Biochemist: Let's begin with the surface being covered. The target is NusB, a transcription antitermination protein, from Chromobacterium violaceum. The antibody sits on a mostly helical patch with a short loop at one edge, where acidic and basic residues surround a few greasy ones. Here are the two sequences.

Target, NusB: MKTARRRAREFAVQGIYEWELNPDRPASLIEKHLRENEYFAKADEALFRSILYGVLKDVELLSAQVGRYYERAEDEVSPVERAVLLMAALELTQSPETPYPVIINEAIEITKTFGGTDGHKFVNGVLDKLAAEVRGDEVLAQKQRRKQD

Starting antibody, heavy and light variable domains: VH: EVQLQESGPSLVKPSQTLSLTCSVTGDSVTSRSWSWIRKFPGNKLEYMGYISYGGSTYYHPSLKSRISITRDTSKNQYYLQLNSVTTEDTATYYCASLKLGVWGAGTTVTVSS VL: DIVLTQSPATLSVTPGDSVSLSCRASQSVLMDLHWYQQKSHESPRLLIKYAVFRMSGIPSRFSGSGSGTDFTLSINSVETEDFGMYFCQQGDEDPVTFGGGTKLEIK

Structural biologist: Residues are counted straight along each chain, not by an antibody scheme. The structures are modelled, and every verdict on binding rests on a computed estimate of the interface, never on a measurement. At the start, the heavy chain faces NusB's P23, D24 and E60, while the light chain covers the helices from A27 to K32 and from R49 to K57.

Biochemist: The first candidate is heavy Y53R, in CDR-H2. Y53 packs against NusB's P23 and D24. Does the variant gain or lose affinity?

Structural biologist: It is predicted to gain affinity, so R53 joins the baseline. R53 still packs on P23 and now forms a salt bridge with D24, and heavy K99 picks up a hydrogen bond to the backbone of R25. The likely reason is charge: arginine can pair with the acidic D24, and tyrosine cannot.

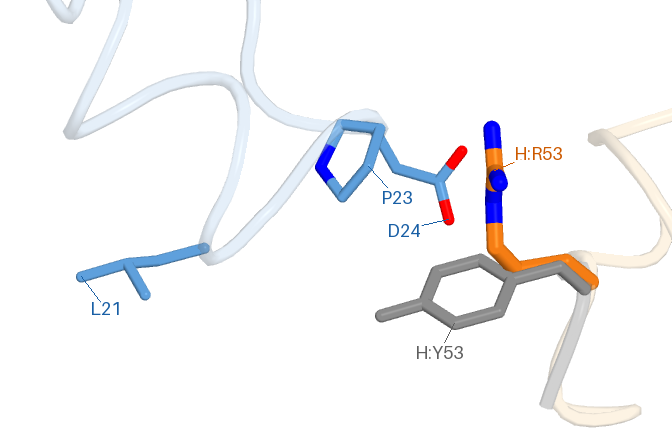
Heavy Y53R beside NusB's L21, P23 and D24, with the old side chain gray, the new one orange and the target's residues blue. Only one of the repeated predictions is pictured each time, with dashes for its possible hydrogen bonds; the description keeps to bonds found in a majority of the models.

Biochemist: Next is heavy R53K, at the same position. R53 holds the salt bridge to D24 and packs on P23. Would the complex be more or less stable?

Structural biologist: Less stable, according to the model, so R53 stays. K53 makes no steady contact with NusB. Lysine has the same charge, so a positive charge alone is probably not enough here; arginine's larger, flatter end group may suit the spot better.

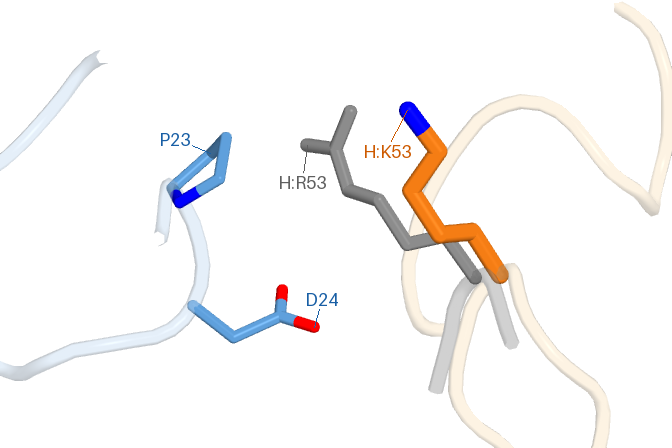
Heavy R53K beside NusB's P23 and D24.

Biochemist: Now a double change, heavy S33N/light R54F. Heavy S33, in CDR-H1, hydrogen-bonds to D24, and light R54, in CDR-L2, only grazes K57. Does the pair strengthen the hold on NusB?

Structural biologist: No, the predicted binding gets weaker, and the baseline is unchanged. N33 packs on D24 but no longer hydrogen-bonds to it, while F54 reaches K57 through a backbone hydrogen bond. Heavy K99 also bonds to the backbone of P23. The lost bond to D24 may matter, but the pair can't tell us which change does the harm.

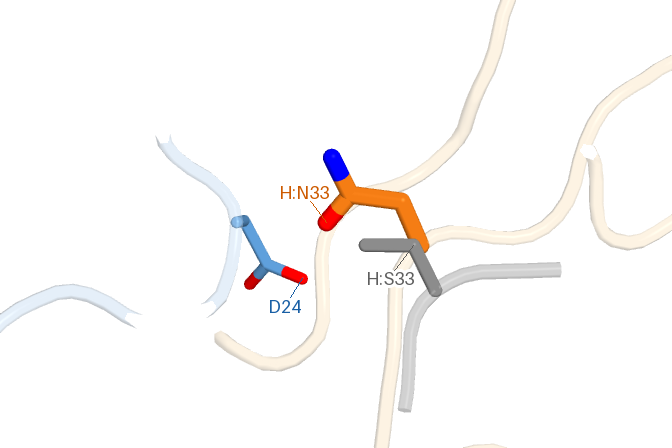
Heavy S33N, from the double change, beside NusB's D24.

Biochemist: Then light F53N, in CDR-L2. F53 packs on S50, Y53, G54 and K57 of NusB. Is the variant better or worse than the baseline?

Structural biologist: Far worse, by prediction, and F53 is kept. The model finds no placement it trusts, so N53's contacts can't be read. Asparagine is smaller and polar, so it probably can't replace the broad aromatic packing.

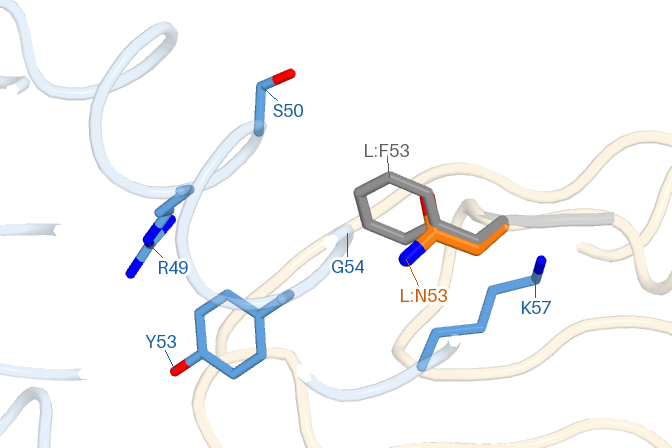
Light F53N laid onto the earlier design's pose, beside NusB's R49, S50, Y53, G54 and K57.

Biochemist: Light R54L is next. R54 still only brushes K57. Does affinity move?

Structural biologist: Neither way; the predicted affinity is conserved, and the baseline keeps R54. L54 makes a backbone hydrogen bond to K57, and heavy K99 packs on D24. With so little contact from the original side chain, there was probably little to lose. That shifts some suspicion for the earlier double change toward S33N, though leucine is not phenylalanine.

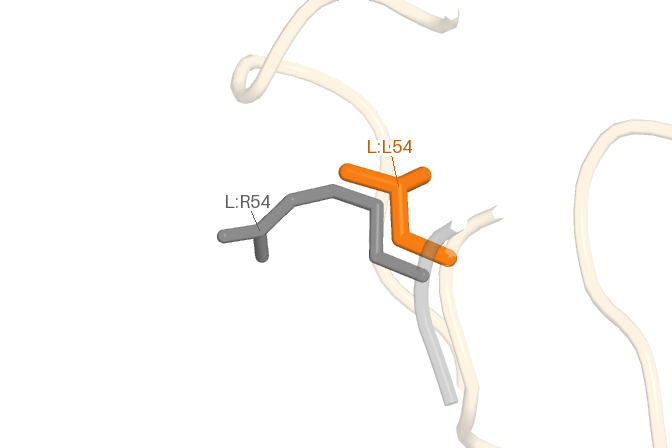
Light R54L, with no NusB residue close enough to be drawn.

Biochemist: Light K49E reverses a charge in the framework. K49 packs on NusB's K57. More stable or less?

Structural biologist: Much less stable, the model suggests, so K49 remains. No trustworthy placement emerges. Charge alone would lead us to expect glutamate to attract K57, so simple pairing doesn't explain this result.

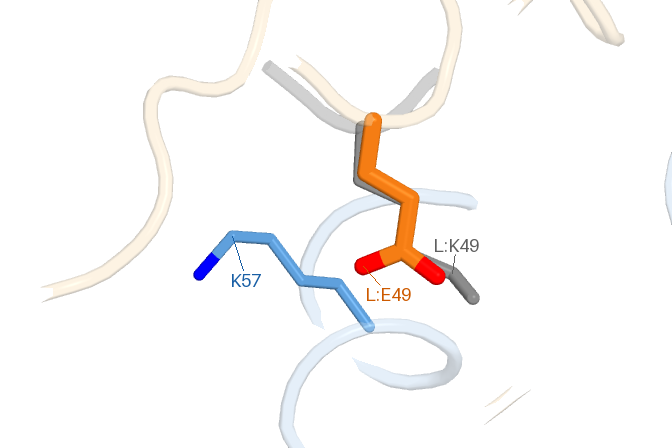
Light K49E beside NusB's K57.

Biochemist: Light G91V, in CDR-L3. G91 only skims P26. Does valine strengthen the hold?

Structural biologist: No, binding is predicted to weaken severely, and G91 stays. Again there is no reliable pose. Glycine has no side chain, so valine's added bulk may simply not fit.

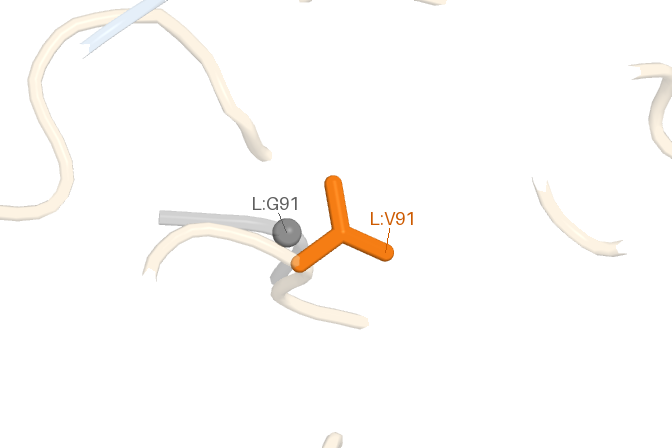
Light G91V, with no NusB residue close enough to be drawn.

Biochemist: Another pair, light D32V/K49R. D32, in CDR-L1, packs on S28 and hydrogen-bonds to both its side chain and its backbone. K49 packs on K57. Better or worse than the baseline?

Structural biologist: Far worse, on the computed estimate, so neither change is adopted. The pose is too uncertain to read either new residue. Valine can't make D32's hydrogen bonds, which is a plausible cause, but K49R came along and the two can't be separated.

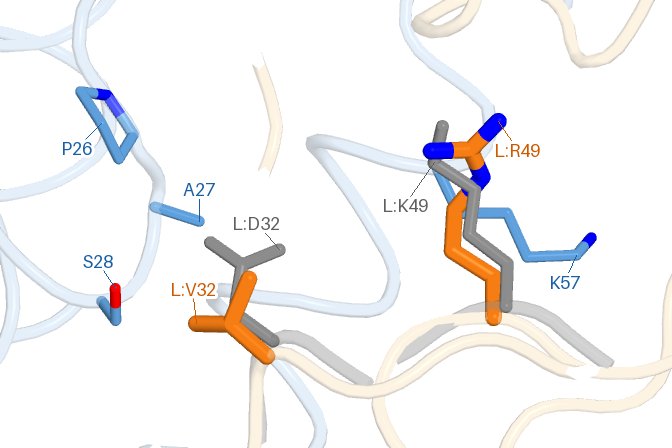
Light D32V/K49R laid onto the earlier design's pose, beside NusB's P26, A27, S28 and K57.

Biochemist: Light D32E keeps the acid but lengthens it. D32 has those same bonds to S28. Does affinity rise or fall?

Structural biologist: It is expected to rise, and E32 enters the baseline alongside heavy R53. E32 keeps its bonds to S28's side chain and backbone, adds one to the backbone of A27, and packs on P26 as well as S28. Heavy K99 also packs on D24. The extra length probably lets the same acidic group reach more of NusB.

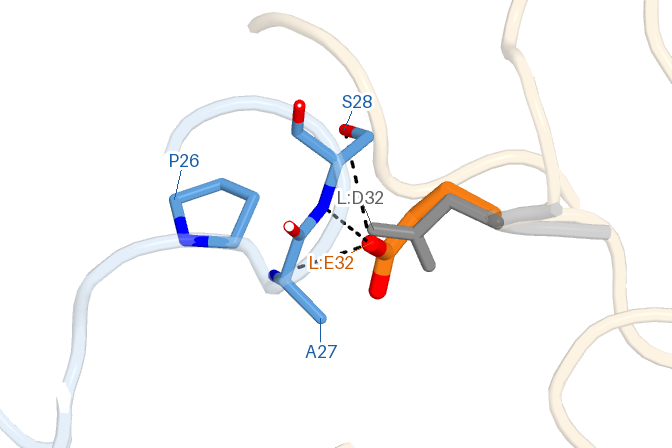
Light D32E beside NusB's P26, A27 and S28.

Biochemist: Now light L30Q/R54P. L30, in CDR-L1, packs on S28, E31 and K32, and R54 now has a backbone hydrogen bond to K57. What happens to the complex's stability?

Structural biologist: It is predicted to be far less stable, and the baseline holds. Yet Q30 keeps L30's packing and adds a hydrogen bond to E31, and P54 keeps the backbone bond to K57. The contacts don't explain the drop, and nothing here separates the two changes.

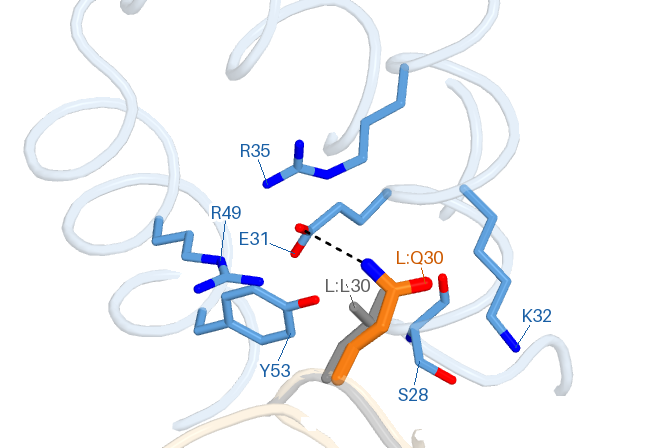
Light L30Q, from the double change, beside NusB's S28, E31, K32, R35, R49 and Y53.

Biochemist: Light V29I, in CDR-L1, is a small step. V29 barely meets S28. Is the hold any stronger?

Structural biologist: No, the model leaves it roughly where it was, and V29 stays. I29 meets S28 just as lightly. One greasy side chain replaces a similar one, so little change is unsurprising.

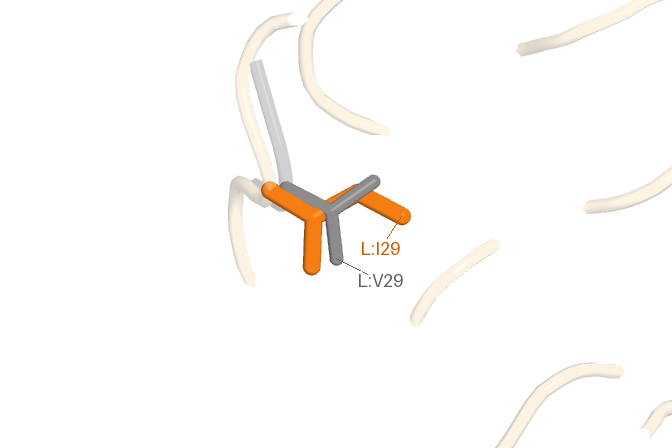
Light V29I, with no NusB residue close enough to be drawn.

Biochemist: Heavy K99Q, in CDR-H3. K99 packs on D24 and hydrogen-bonds to the backbone of R25. Better or worse?

Structural biologist: About the same, by prediction, so K99 remains for now. Q99 has no steady contact with NusB, which suggests that K99's contacts add little overall.

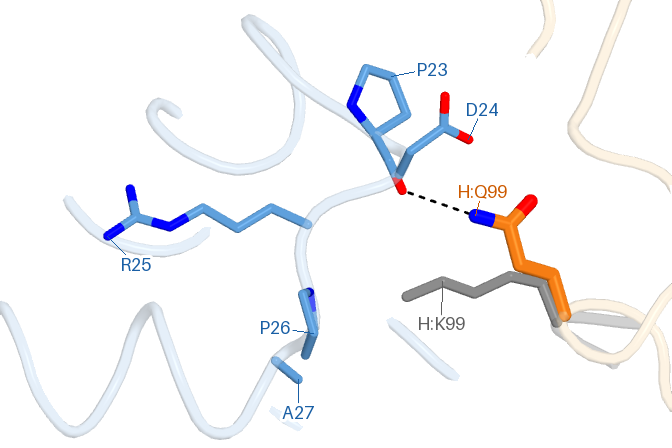
Heavy K99Q beside NusB's P23, D24, R25, P26 and A27.

Biochemist: Light E93S, in CDR-L3. E93 has no steady contact with NusB. Any effect on affinity?

Structural biologist: Predicted affinity is conserved, and E93 stays. S93 touches nothing steadily either, which fits. Light K49 loses its packing on K57 without apparent cost, so that contact alone may not be what makes K49 matter.

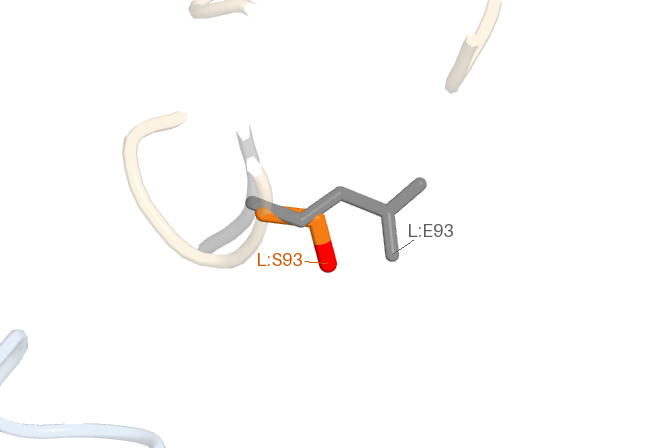
Light E93S, with no NusB residue close enough to be drawn.

Biochemist: A heavy pair, R32K/K99Q. R32, in CDR-H1, forms a salt bridge with E60, and K99 has its contacts with D24 and R25. Does the complex become more or less stable?

Structural biologist: More stable, the model predicts, so both changes join the baseline. K32 keeps the salt bridge, and Q99 just touches W19. Otherwise the contacts look slightly poorer: heavy D27 now sits near E60, which has the same charge, and light E32 no longer packs on P26. The contacts therefore don't explain the gain. K99Q alone was neutral, which points toward R32K or the combination, but R32K was never tried alone.

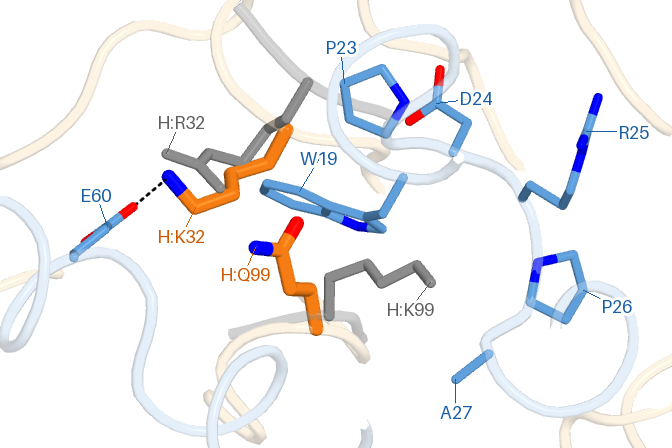
Heavy R32K/K99Q beside NusB's W19, P23, D24, R25, P26, A27 and E60.

Biochemist: Heavy S52I, in CDR-H2. S52 barely reaches D24. Does isoleucine tighten the grip?

Structural biologist: No, binding is predicted to stay about level, and S52 is kept. I52 does pack on D24, but a greasy side chain against an acidic one probably offers little.

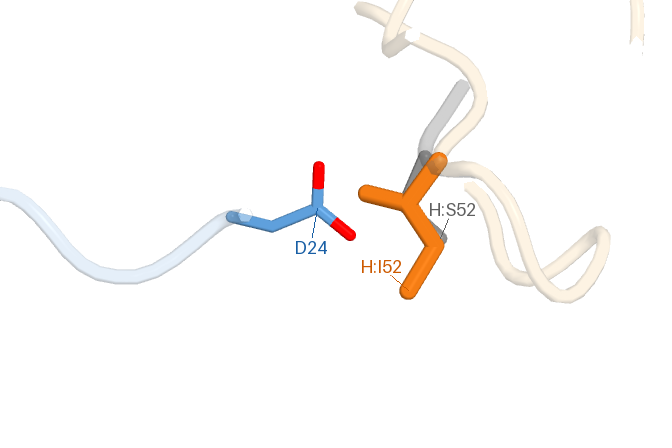
Heavy S52I beside NusB's D24.

Biochemist: And light D92G, in CDR-L3. D92 hydrogen-bonds to S28 and forms a salt bridge with K32. How does it compare with the baseline?

Structural biologist: About the same, on the computed estimate, so D92 stays. G92 only grazes P26, S28 and L29. Light E32 already bonds to S28, which may be why losing D92's contacts costs so little.

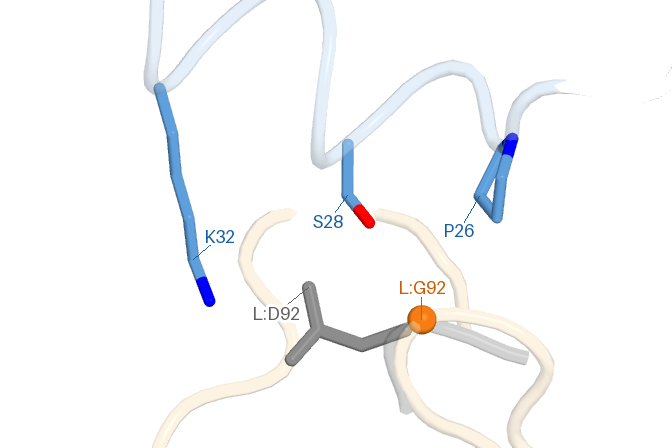
Light D92G beside NusB's P26, S28 and K32.

Biochemist: So which design finishes on top?

Structural biologist: The baseline with heavy R32K, Y53R and K99Q and light D32E. It is predicted to bind far better than the start, with a confidently modelled interface.

Final antibody, heavy and light variable domains: VH: EVQLQESGPSLVKPSQTLSLTCSVTGDSVTSKSWSWIRKFPGNKLEYMGYISRGGSTYYHPSLKSRISITRDTSKNQYYLQLNSVTTEDTATYYCASLQLGVWGAGTTVTVSS VL: DIVLTQSPATLSVTPGDSVSLSCRASQSVLMELHWYQQKSHESPRLLIKYAVFRMSGIPSRFSGSGSGTDFTLSINSVETEDFGMYFCQQGDEDPVTFGGGTKLEIK

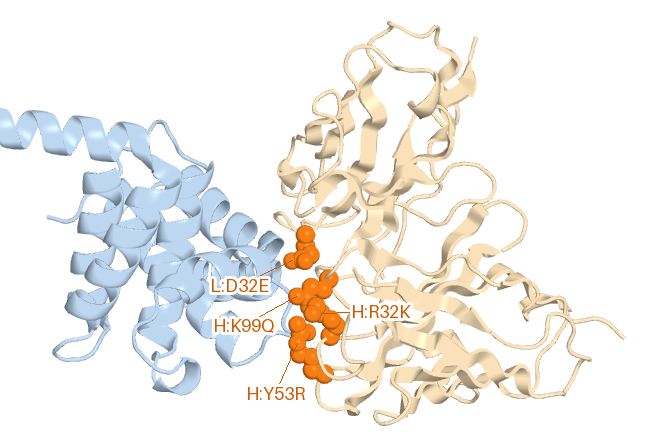
The whole final complex, with NusB pale blue, the antibody pale orange and the side chains that differ from the start as orange spheres.

Biochemist: What does this surface want from a binder?

Structural biologist: On the heavy side, the predictions favor arginine at 53 to meet D24, ahead of tyrosine or lysine. They also favor a positive charge at 32 facing E60; lysine does well there, though only tested together with K99Q. Serine at 33 looks worth keeping, with the doubt that S33N was tried only in a pair. Position 99 tolerates glutamine.

On the light side, they favor a long acid at 32 to bond around A27 and S28, and an aromatic at 53 to pack across S50, Y53, G54 and K57. Avoid a small polar residue at 53, bulk at 91 and an acid at 49. Be wary of D32V, K49R, L30Q and R54P, which failed in pairs that leave the blame unsettled. Light 29, 92 and 93 and heavy 52 accept the single changes tried, as does light 54 with leucine. The lesson is that extra contacts don't guarantee a better prediction; reach and charge at a few positions seem to matter more.